User: The target is a PqqD family protein from Bacteroidota.

Target sequence: MKLRKDLMLRNLGDEYVIIDPEQDMIDMSKVYTLNETAAFLWRELQGEEFSVATVTEVLLTYYNVDRAIAEADALRLVQDFERQGLLTE

Starting nanobody, numbered sequentially: QVQLQESGGGLVQAGGSLRLSCAASGHTSSIGDMGWFRQAPGKEREFVGAINVILGRPSYADSVKDRFTISRDNAKNTVYLEMNNLKPEDTAVYYCAAVRLLSLSISRPENVAYWGQGTQVTVSS

Predicted starting complex, target first:
């Protein structure tokens, strides 16, 4: 799977915001904000083919978390991104 | 699982100061951000501020930005809210909140994974 290439991650004040330039301005309620660690992950994955396992290994590489927690968080994040239409396949 | 326990609430005169604490227990390595919401009677729960417990960067709602400070003690898995120059409008139940390591922003209550029980702060005029 890949992140949609047409989406932009912007730092607006204290927020990390995913902007869809094709989205209707009227639907600002669908603006997605990430916490700082998820924003870091977005930048690491941008342009890359990845899986839940890829996300898991990024978490284990950069953070002091155990594998079971990393796997659960990675799966949950991928499911959230898929539900929100942020992925290509 | 993660459990959050607030302490430090109470009654304080306007212009005074109060420090709230939130201790996290359980699977605390799965927490990305910890912070605070508040709810006044008859109002919606509103974001106060948060800190990323890994990167240490605090953020604040505009209404409290110059008066409140959030800090952390990672050795104790504890986040603090130092409230200064308190006003009667700050009277509310204050809730500790946490999101998972990878999350949408903690500033939206619907993204919060774990809530504390709440602690009452009352600011008398």
């Amino acid at each position: 799977m890949k992140l949609r290439k047409d989406l932009m991650l912007r730092n607006l004040g204290d927020e990390y915001v995913i902007i869809d330039p094709e989205q209707d301005m009227i639907d600002m309620s669908k603006v997605y904000t990430l916490n700082e660690t998820a924003a870091f992950l977005w930048r690491e994955l941008q342009g890359e083919e990845f899986s839940v396992a890829t996300v898991t290994e990024v978490l284990l590489t950069y953070y002091n978390v155990d594998r079971a927690i990393a796997e659960a968080d990675a799966l949950r994040l991928v499911q959230d991104f898929e539900r929100q239409g942020l992925l290509t396949e | 699982q993660v459990q959050l326990q607030e302490s430090g609430g109470g009654l304080v005169q306007a212009g005074g100061s109060l420090r709230l604490s939130c201790a996290a227990s359980g699977h605390t390595s799965s927490i990305g951000d910890m912070g605070w919401f508040r709810q006044a009677p008859g109002k919606e729960r509103e974001f106060v501020g948060a800190i990323n417990v890994i990167l240490g960067r605090p953020s604040y709602a505009d209404s409290v930005k110059d008066r409140f400070t959030i800090s952390r003690d990672n050795a104790k898995n504890t986040v603090y809210l130092e409230m200064n120059n308190l006003k009667p409008e700050d009277t509310a139940v204050y809730y500790c909140a946490a999101v998972r390591l990878l999350s949408l922003s903690i500033s939206r209550p619907e993204n919060v994974a774990y809530w504390g029980q709440g602690t009452q702060v009352t600011v008398s005029s």

Model: All structures and binding changes discussed here are computed, and none is confirmed by measurement.

User: In the binder's CDR3, Arg100 lies against target Asp73 and Arg76, while Leu102 nestles among target Thr37, Ala38, Leu41, Leu59 and Leu77. Should I expect Arg100Gly with Leu102Phe to leave binding intact, or change it?

Model: Expect a change for the worse, with no reliable model of the complex. Phenylalanine may crowd that largely hydrophobic pocket, and glycine may loosen the loop, but the two effects cannot be separated.

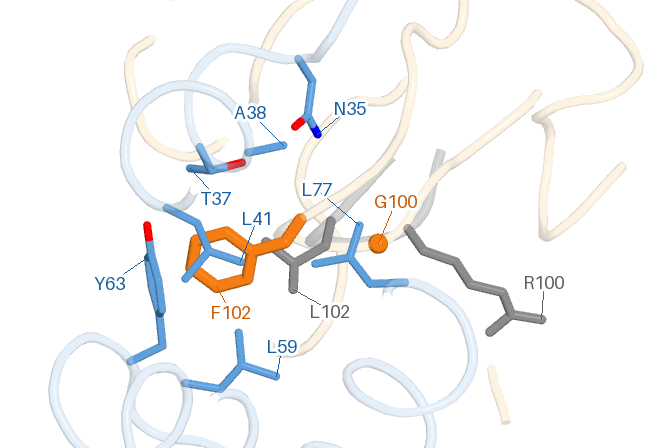
Leu102Phe and Arg100Gly near target Thr37, Leu41 and Leu59, with old side chains gray, new ones orange and target residues blue. The close-ups each come from a single predicted structure, whose polar contacts are dashed; the discussion ignores those that don't recur across predictions.

User: Binder Asp33, in CDR1, hydrogen-bonds to target Asn35. What is the expected outcome of Asp33His?

Model: Binding is likely impaired relative to the starting design, and the binder's placement becomes uncertain. The bulkier ring probably cannot reproduce the short carboxylate's hydrogen bond.

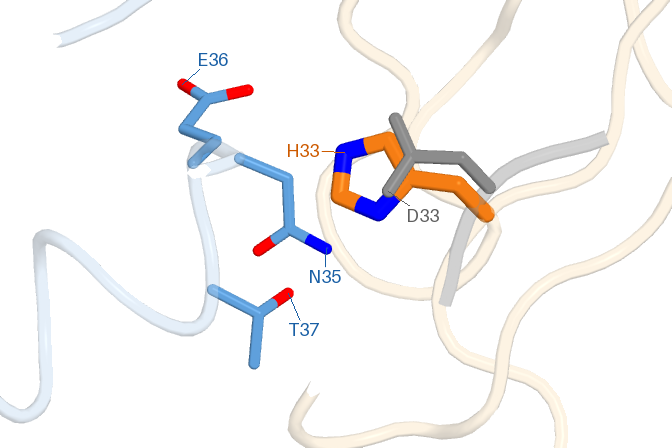
Asp33His beside target Asn35, Glu36 and Thr37.

User: Binder Leu101 rests on target Thr37, Leu59 and Tyr63, and its backbone bonds to Asn35, Thr37 and Asp73. Should I prioritize Leu101His combined with Asp33Gln?

Model: No, predicted binding falls sharply, and no dependable pose emerges. Histidine may be too polar for that patch and glutamine too long for the bond to target Asn35, though either could dominate.

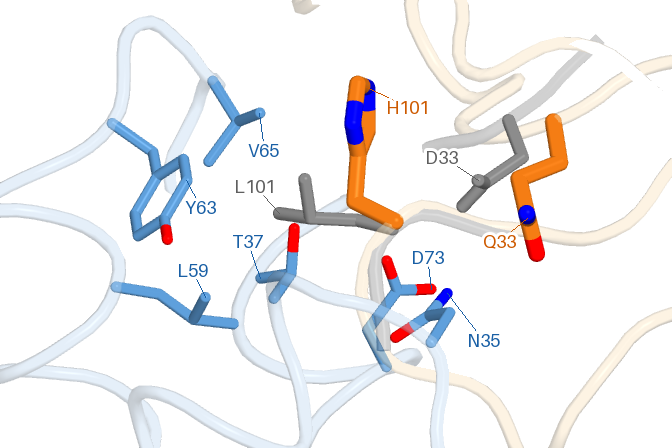
Leu101His and Asp33Gln with target Asn35, Thr37, Leu59 and Tyr63.

User: Binder Asn52, in CDR2, only grazes target Glu36 and Thr37. How would you characterise Asn52Leu?

Model: Predicted binding is impaired, and the model cannot settle on a complex. Such light contact explains little, though a larger, greasy side chain may sit poorly beside the target's glutamate.

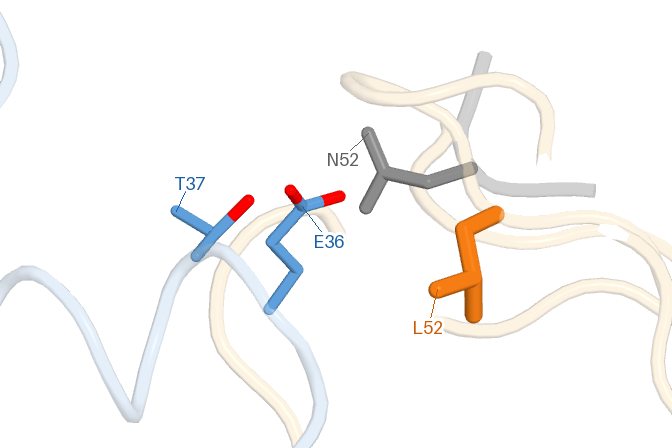
Asn52Leu next to target Glu36 and Thr37.

User: Does a variant with Asn52Thr and Arg100Asp bind more or less avidly? The first site skims target Glu36, and the second lies by target Asp73 and Arg76.

Model: Much less avidly, the prediction says, with no trustworthy pose. Aspartate could be repelled by target Asp73 despite the nearby arginine, but the threonine may share the blame.

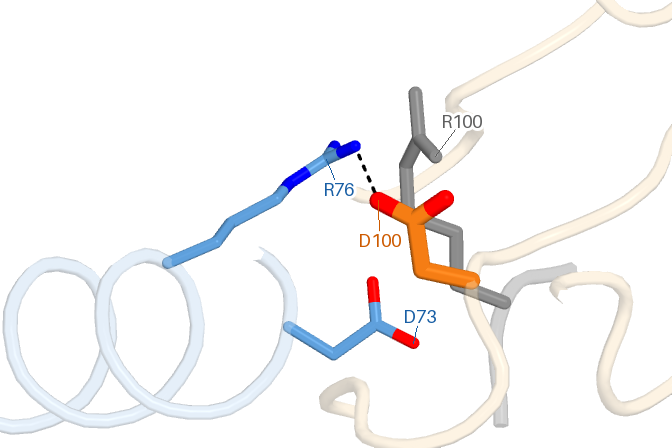
Arg100Asp with target Asp73 and Arg76.

User: Binder Ser103, like Arg100, bonds to target Asn35 through its backbone. Does Ser103Gln with Arg100Tyr favour binding or disfavour it?

Model: It strongly disfavours predicted binding, leaving the docking unresolved. Where the backbone runs so close to the target, glutamine may lack room, although the tyrosine's part is unknown.

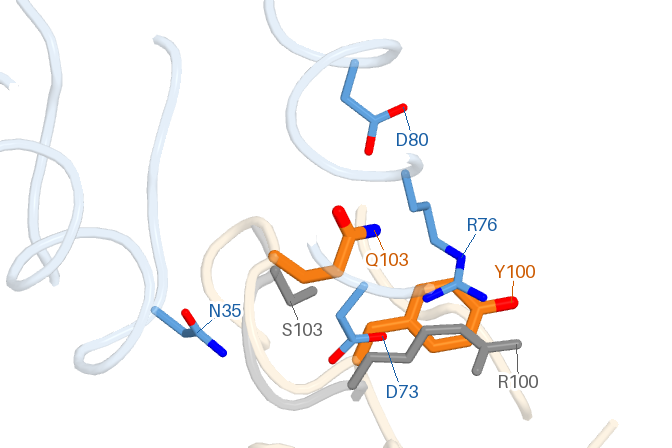
Ser103Gln and Arg100Tyr near target Asn35, Asp73 and Arg76.

User: Binder Ser59, in CDR2, touches target Asp14. Should I expect Ser59Thr to change binding?

Model: Expect it to stay intact. Threonine keeps the same contact, and its extra methyl group seems to be neither useful nor obstructive.

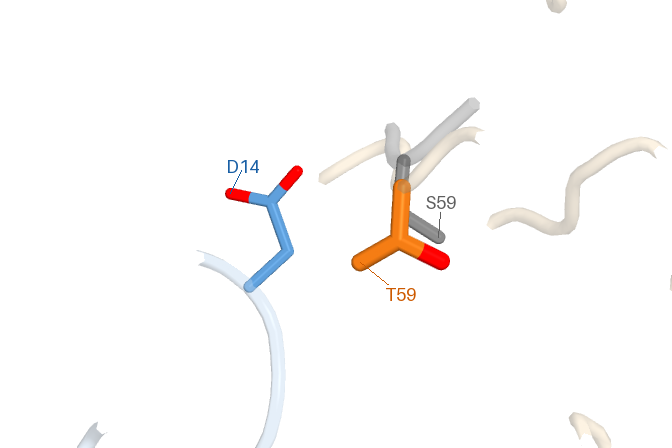
Ser59Thr beside target Asp14.

User: Binder Ser30, in CDR1, brushes target Ile69 and Asp73. What is the outlook for Ser30Asn?

Model: Binding is likely comparable. Asparagine settles against target Ile69, and binder Arg57 picks up contact with target Glu36, but these additions appear too minor to matter. The starting design remains the best so far.

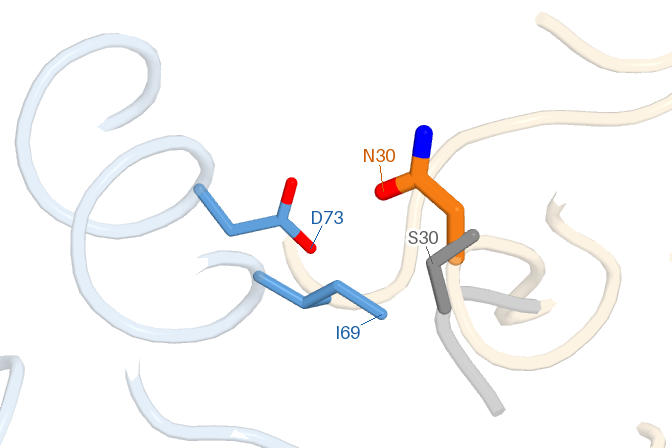
Ser30Asn with target Ile69 and Asp73.

User: In CDR2, binder Ile54 leans on target Tyr63 and Leu55 on target Glu36. Should I prioritize Ile54Thr and Leu55Val together with Asp33Trp and Arg100Ala?

Model: No, predicted binding drops steeply, and no convincing complex forms. Tryptophan in place of the small partner of target Asn35 is one suspect, but four simultaneous replacements obscure the cause.

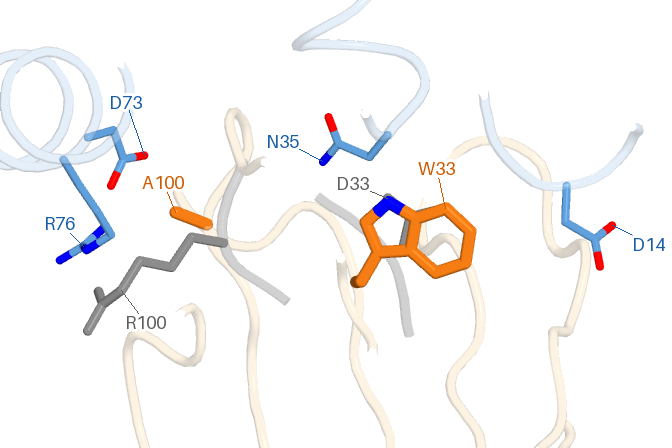
Arg100Ala and Asp33Trp with target Asn35, Asp73 and Arg76.

User: Take binder Leu55, against target Glu36, and Leu102, in the hydrophobic pocket with a backbone bond to target Arg76. Characterise Leu55Arg with Leu102Val.

Model: Predicted binding is greatly improved, making this the best design so far. Valine keeps the pocket contacts, adds target Asp73 and bonds to it through the backbone in place of Arg76. Binder Arg55 lies against target Glu36 without a salt bridge, and Asn52 now packs there too. The shorter valine may seat the loop better, and arginine may suit an acidic neighbour, but neither is tested alone.

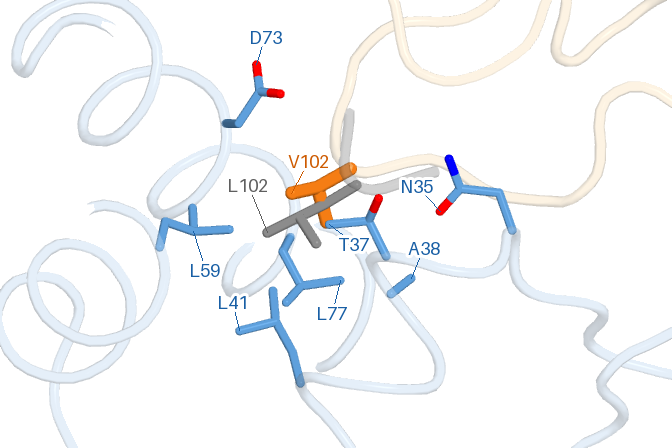
Leu102Val among target Thr37, Ala38, Leu41, Leu59, Asp73 and Leu77.

User: Binder Leu104, in CDR3, makes only glancing contact with target Thr33, Leu34 and Asn35. With Leu104Ala added, is binding more or less avid?

Model: Far more avid in the prediction, so this becomes the best design so far. Alanine touches just as lightly, but its neighbours shift. Binder Arg100 regains a backbone bond to target Asn35, Ser103 packs against that same residue, and Ser105 against target Glu15. Meanwhile, binder Val102 loses contact with target Thr37, and Ser105 loses its backbone-to-backbone bond with target Thr33. Shedding unused bulk may let the loop settle more comfortably.

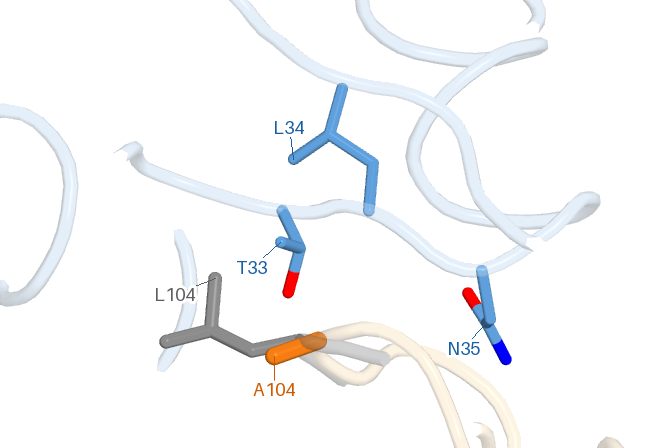
Leu104Ala alongside target Thr33, Leu34 and Asn35.

User: Binder Arg100 now has that backbone bond, but sits near the like charge of target Arg76. Does Arg100Trp favour binding?

Model: It is predicted to disfavour it. Tryptophan keeps the bond and packs on target Arg76, and the two contacts just lost return. However, binder Arg108 loses a salt bridge to target Glu15, and Ser103 and Ser105 lose their new packing. The ring may displace the loop, or the positive charge near target Asp73 may be worth more than the repulsion costs.

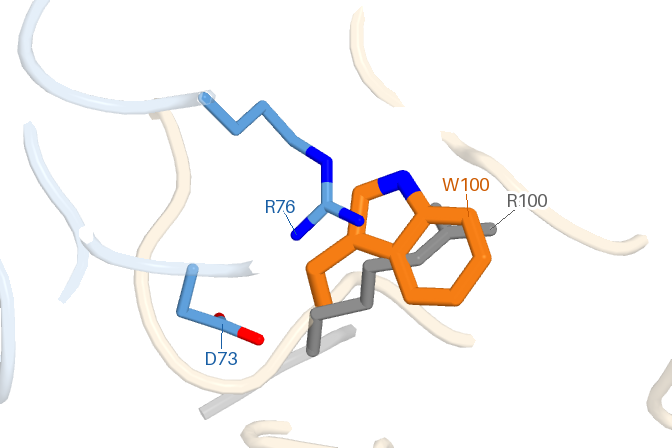
Arg100Trp with target Asp73 and Arg76.

User: Binder Arg57 forms a salt bridge with target Glu36 and a hydrogen bond with Tyr16. Binder Val102 occupies the pocket, Ser103 hugs target Asn35, and Ser105 bonds to target Asp14 and Thr33. Should I expect Arg57Thr, Val102Phe, Ser103His and Ser105Thr together to change binding?

Model: Yes, expect a large change for the worse, with no credible pose. Enlarging three closely fitted CDR3 residues plausibly overcrowds the interface, though no single replacement can be blamed.

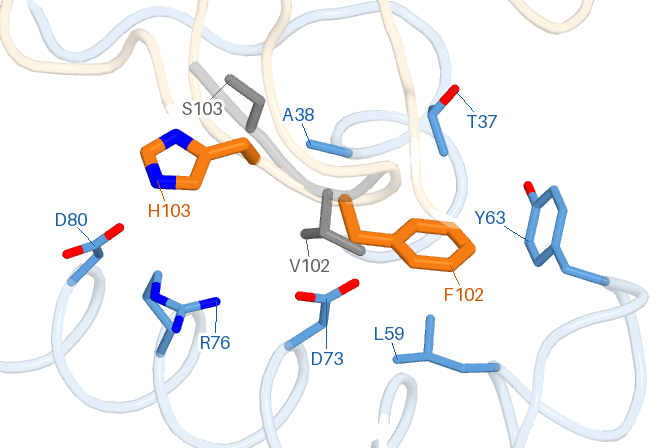
Val102Phe and Ser103His near target Thr37, Ala38, Leu59 and Asp73.

User: Binder Arg55 rests against target Glu36. Report the expected outcome of Arg55Asn.

Model: It is likely comparable to the best design so far, which stays unchanged. Asparagine hydrogen-bonds to target Glu36, while binder Ser103 loses its packing on target Asn35. A positive charge seems unnecessary at this position.

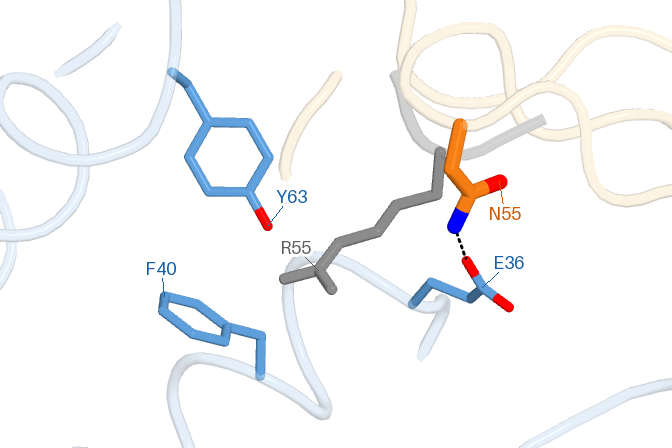
Arg55Asn with target Glu36, Phe40 and Tyr63.

User: Binder Asn52 and Arg55 both touch target Glu36, Leu101 lies on target Thr37, Tyr63 and Val65, and Ala113 in CDR3 has no steady partner. Should I prioritize a variant with Asn52Ser, Arg55Asn, Leu101Ile and Ala113Asp?

Model: Yes, predicted binding rises, and all four carry forward in the best design so far. Binder Asp113 forms a salt bridge with target Arg76, and Arg100 gains one with target Asp73. Isoleucine keeps the backbone bonds and the packing on target Thr37 and Val65, but leaves Tyr63. Binder Ser52 has no lasting contact, Asn55 bonds to target Glu36, and His27 reaches target Ile69. The paired charges are a plausible source of the gain, but only Arg55Asn is tested alone, and it makes little difference.

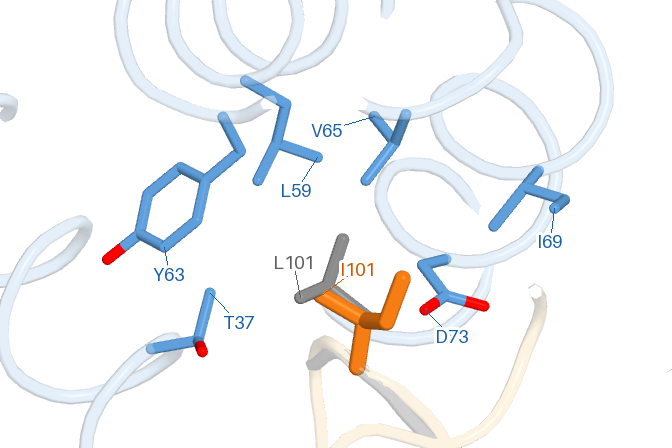
Leu101Ile among target Thr37, Leu59, Tyr63, Val65 and Asp73.

User: Binder Ser105 bonds to the backbone of target Asp14, packs on Glu15 and uses its own backbone to bond to Thr33. Characterise Ser105Asp.

Model: Predicted binding is severely impaired, and the binder finds no well-defined position. A carboxylate beside two acidic target residues is probably repelled, and may not fit where the small hydroxyl does.

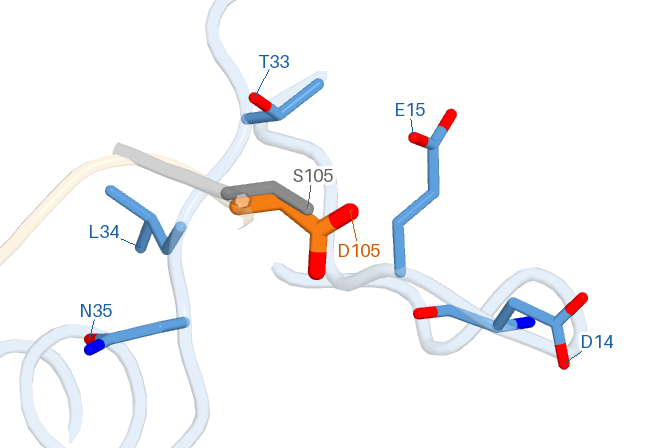
Ser105Asp with target Asp14, Glu15 and Thr33.

User: Binder Ile54 still leans on target Tyr63. Does the Ile54Gln variant bind more or less avidly?

Model: About equally avidly, as modelled. Glutamine lies against the same ring, which suggests that this contact does not require a hydrophobic side chain.

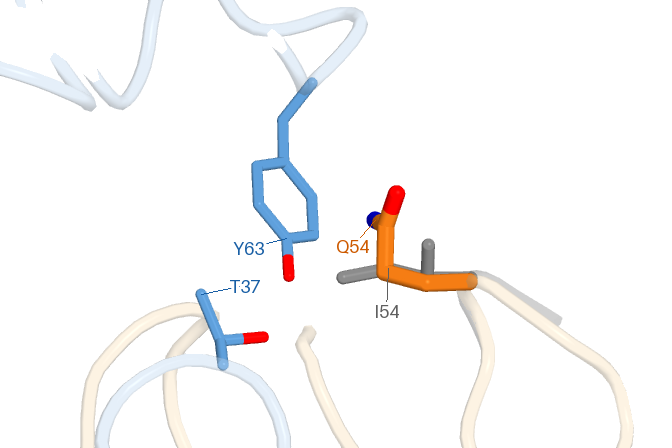
Ile54Gln near target Thr37 and Tyr63.

User: Binder Arg57 holds its salt bridge to target Glu36. Does Arg57Ser favour binding or disfavour it?

Model: Neither, the prediction suggests. Serine scarcely reaches the glutamate, so the bridge seems dispensable, perhaps because water competes for both charges.

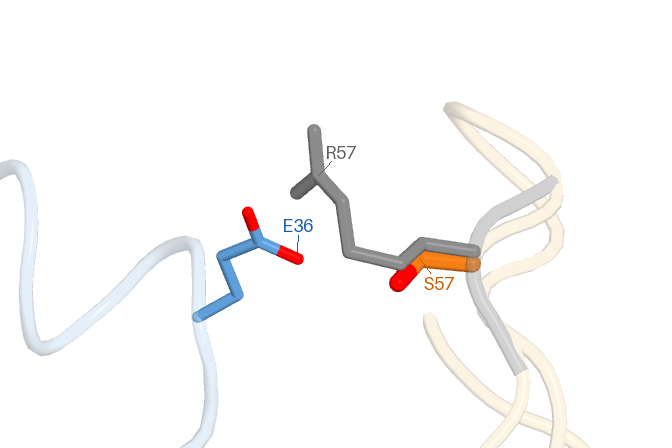
Arg57Ser beside target Glu36.

User: Binder Ser52 has no steady contact, and Arg57 pairs with target Glu36. Should I expect Ser52Asn with Arg57Asn to leave binding intact, or change it?

Model: Expect it to stay intact, so the best design so far stands. Both asparagines hydrogen-bond to target Glu36, apparently serving about as well as the salt bridge.

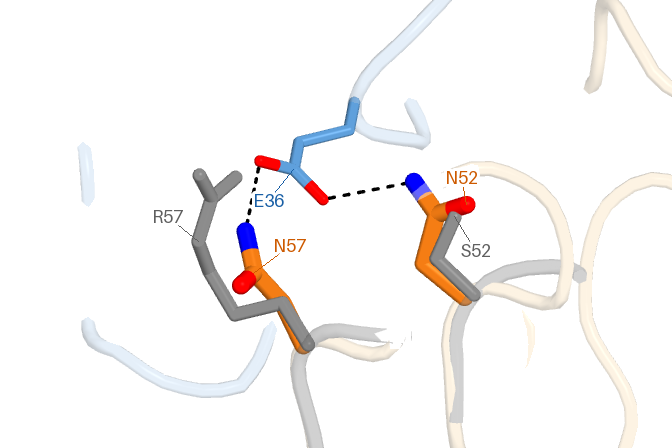
Arg57Asn and Ser52Asn around target Glu36.

User: Which design is best overall, and what does this target want from a binder?

Model: The best carries Asn52Ser, Leu55Asn, Leu101Ile, Leu102Val, Leu104Ala and Ala113Asp. It is predicted to bind far better than the start, with a confidently modelled interface.

Final sequence: QVQLQESGGGLVQAGGSLRLSCAASGHTSSIGDMGWFRQAPGKEREFVGAISVINGRPSYADSVKDRFTISRDNAKNTVYLEMNNLKPEDTAVYYCAAVRIVSASISRPENVDYWGQGTQVTVSS

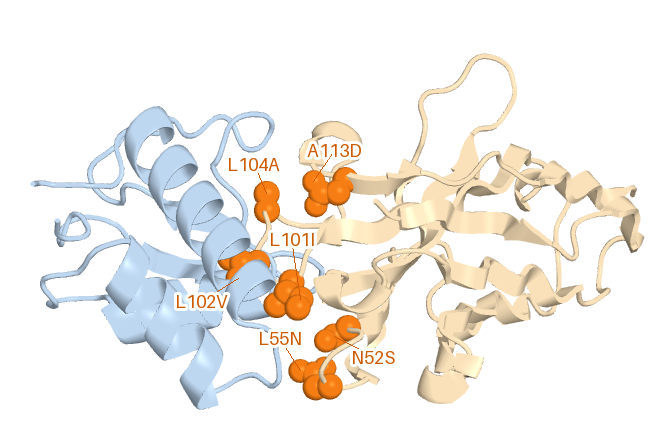
The whole final complex, with the target pale blue, the binder pale orange and side chains that differ from the start as orange spheres.

The predictions favour an interface carried by CDR3, with the backbone of binder positions 100 to 103 bonded to target Asn35, Thr37, Asp73 and Arg76. The side chains there are best kept compact and aliphatic at 101 and 102, with valine in the pocket lined by target Ala38, Leu41, Leu59 and Leu77. Small residues suit 103 to 105, and alanine at 104 is the clearest single gain.

Around that core, the predictions favour complementary charges: binder Arg100 with target Asp73, Asp113 with target Arg76, and Arg108 with target Glu15. Binder Asp33 is worth keeping for its bond to target Asn35. Binder positions 30, 54, 55, 57 and 59 tolerate the polar alternatives tried, without gaining from them.

Avoid an acid at binder position 105, leucine at 52, histidine at 33 and tryptophan at 100. Phenylalanine at 102, histidine at 101 and larger residues at 103 also look unfavourable, though they appear only alongside other replacements.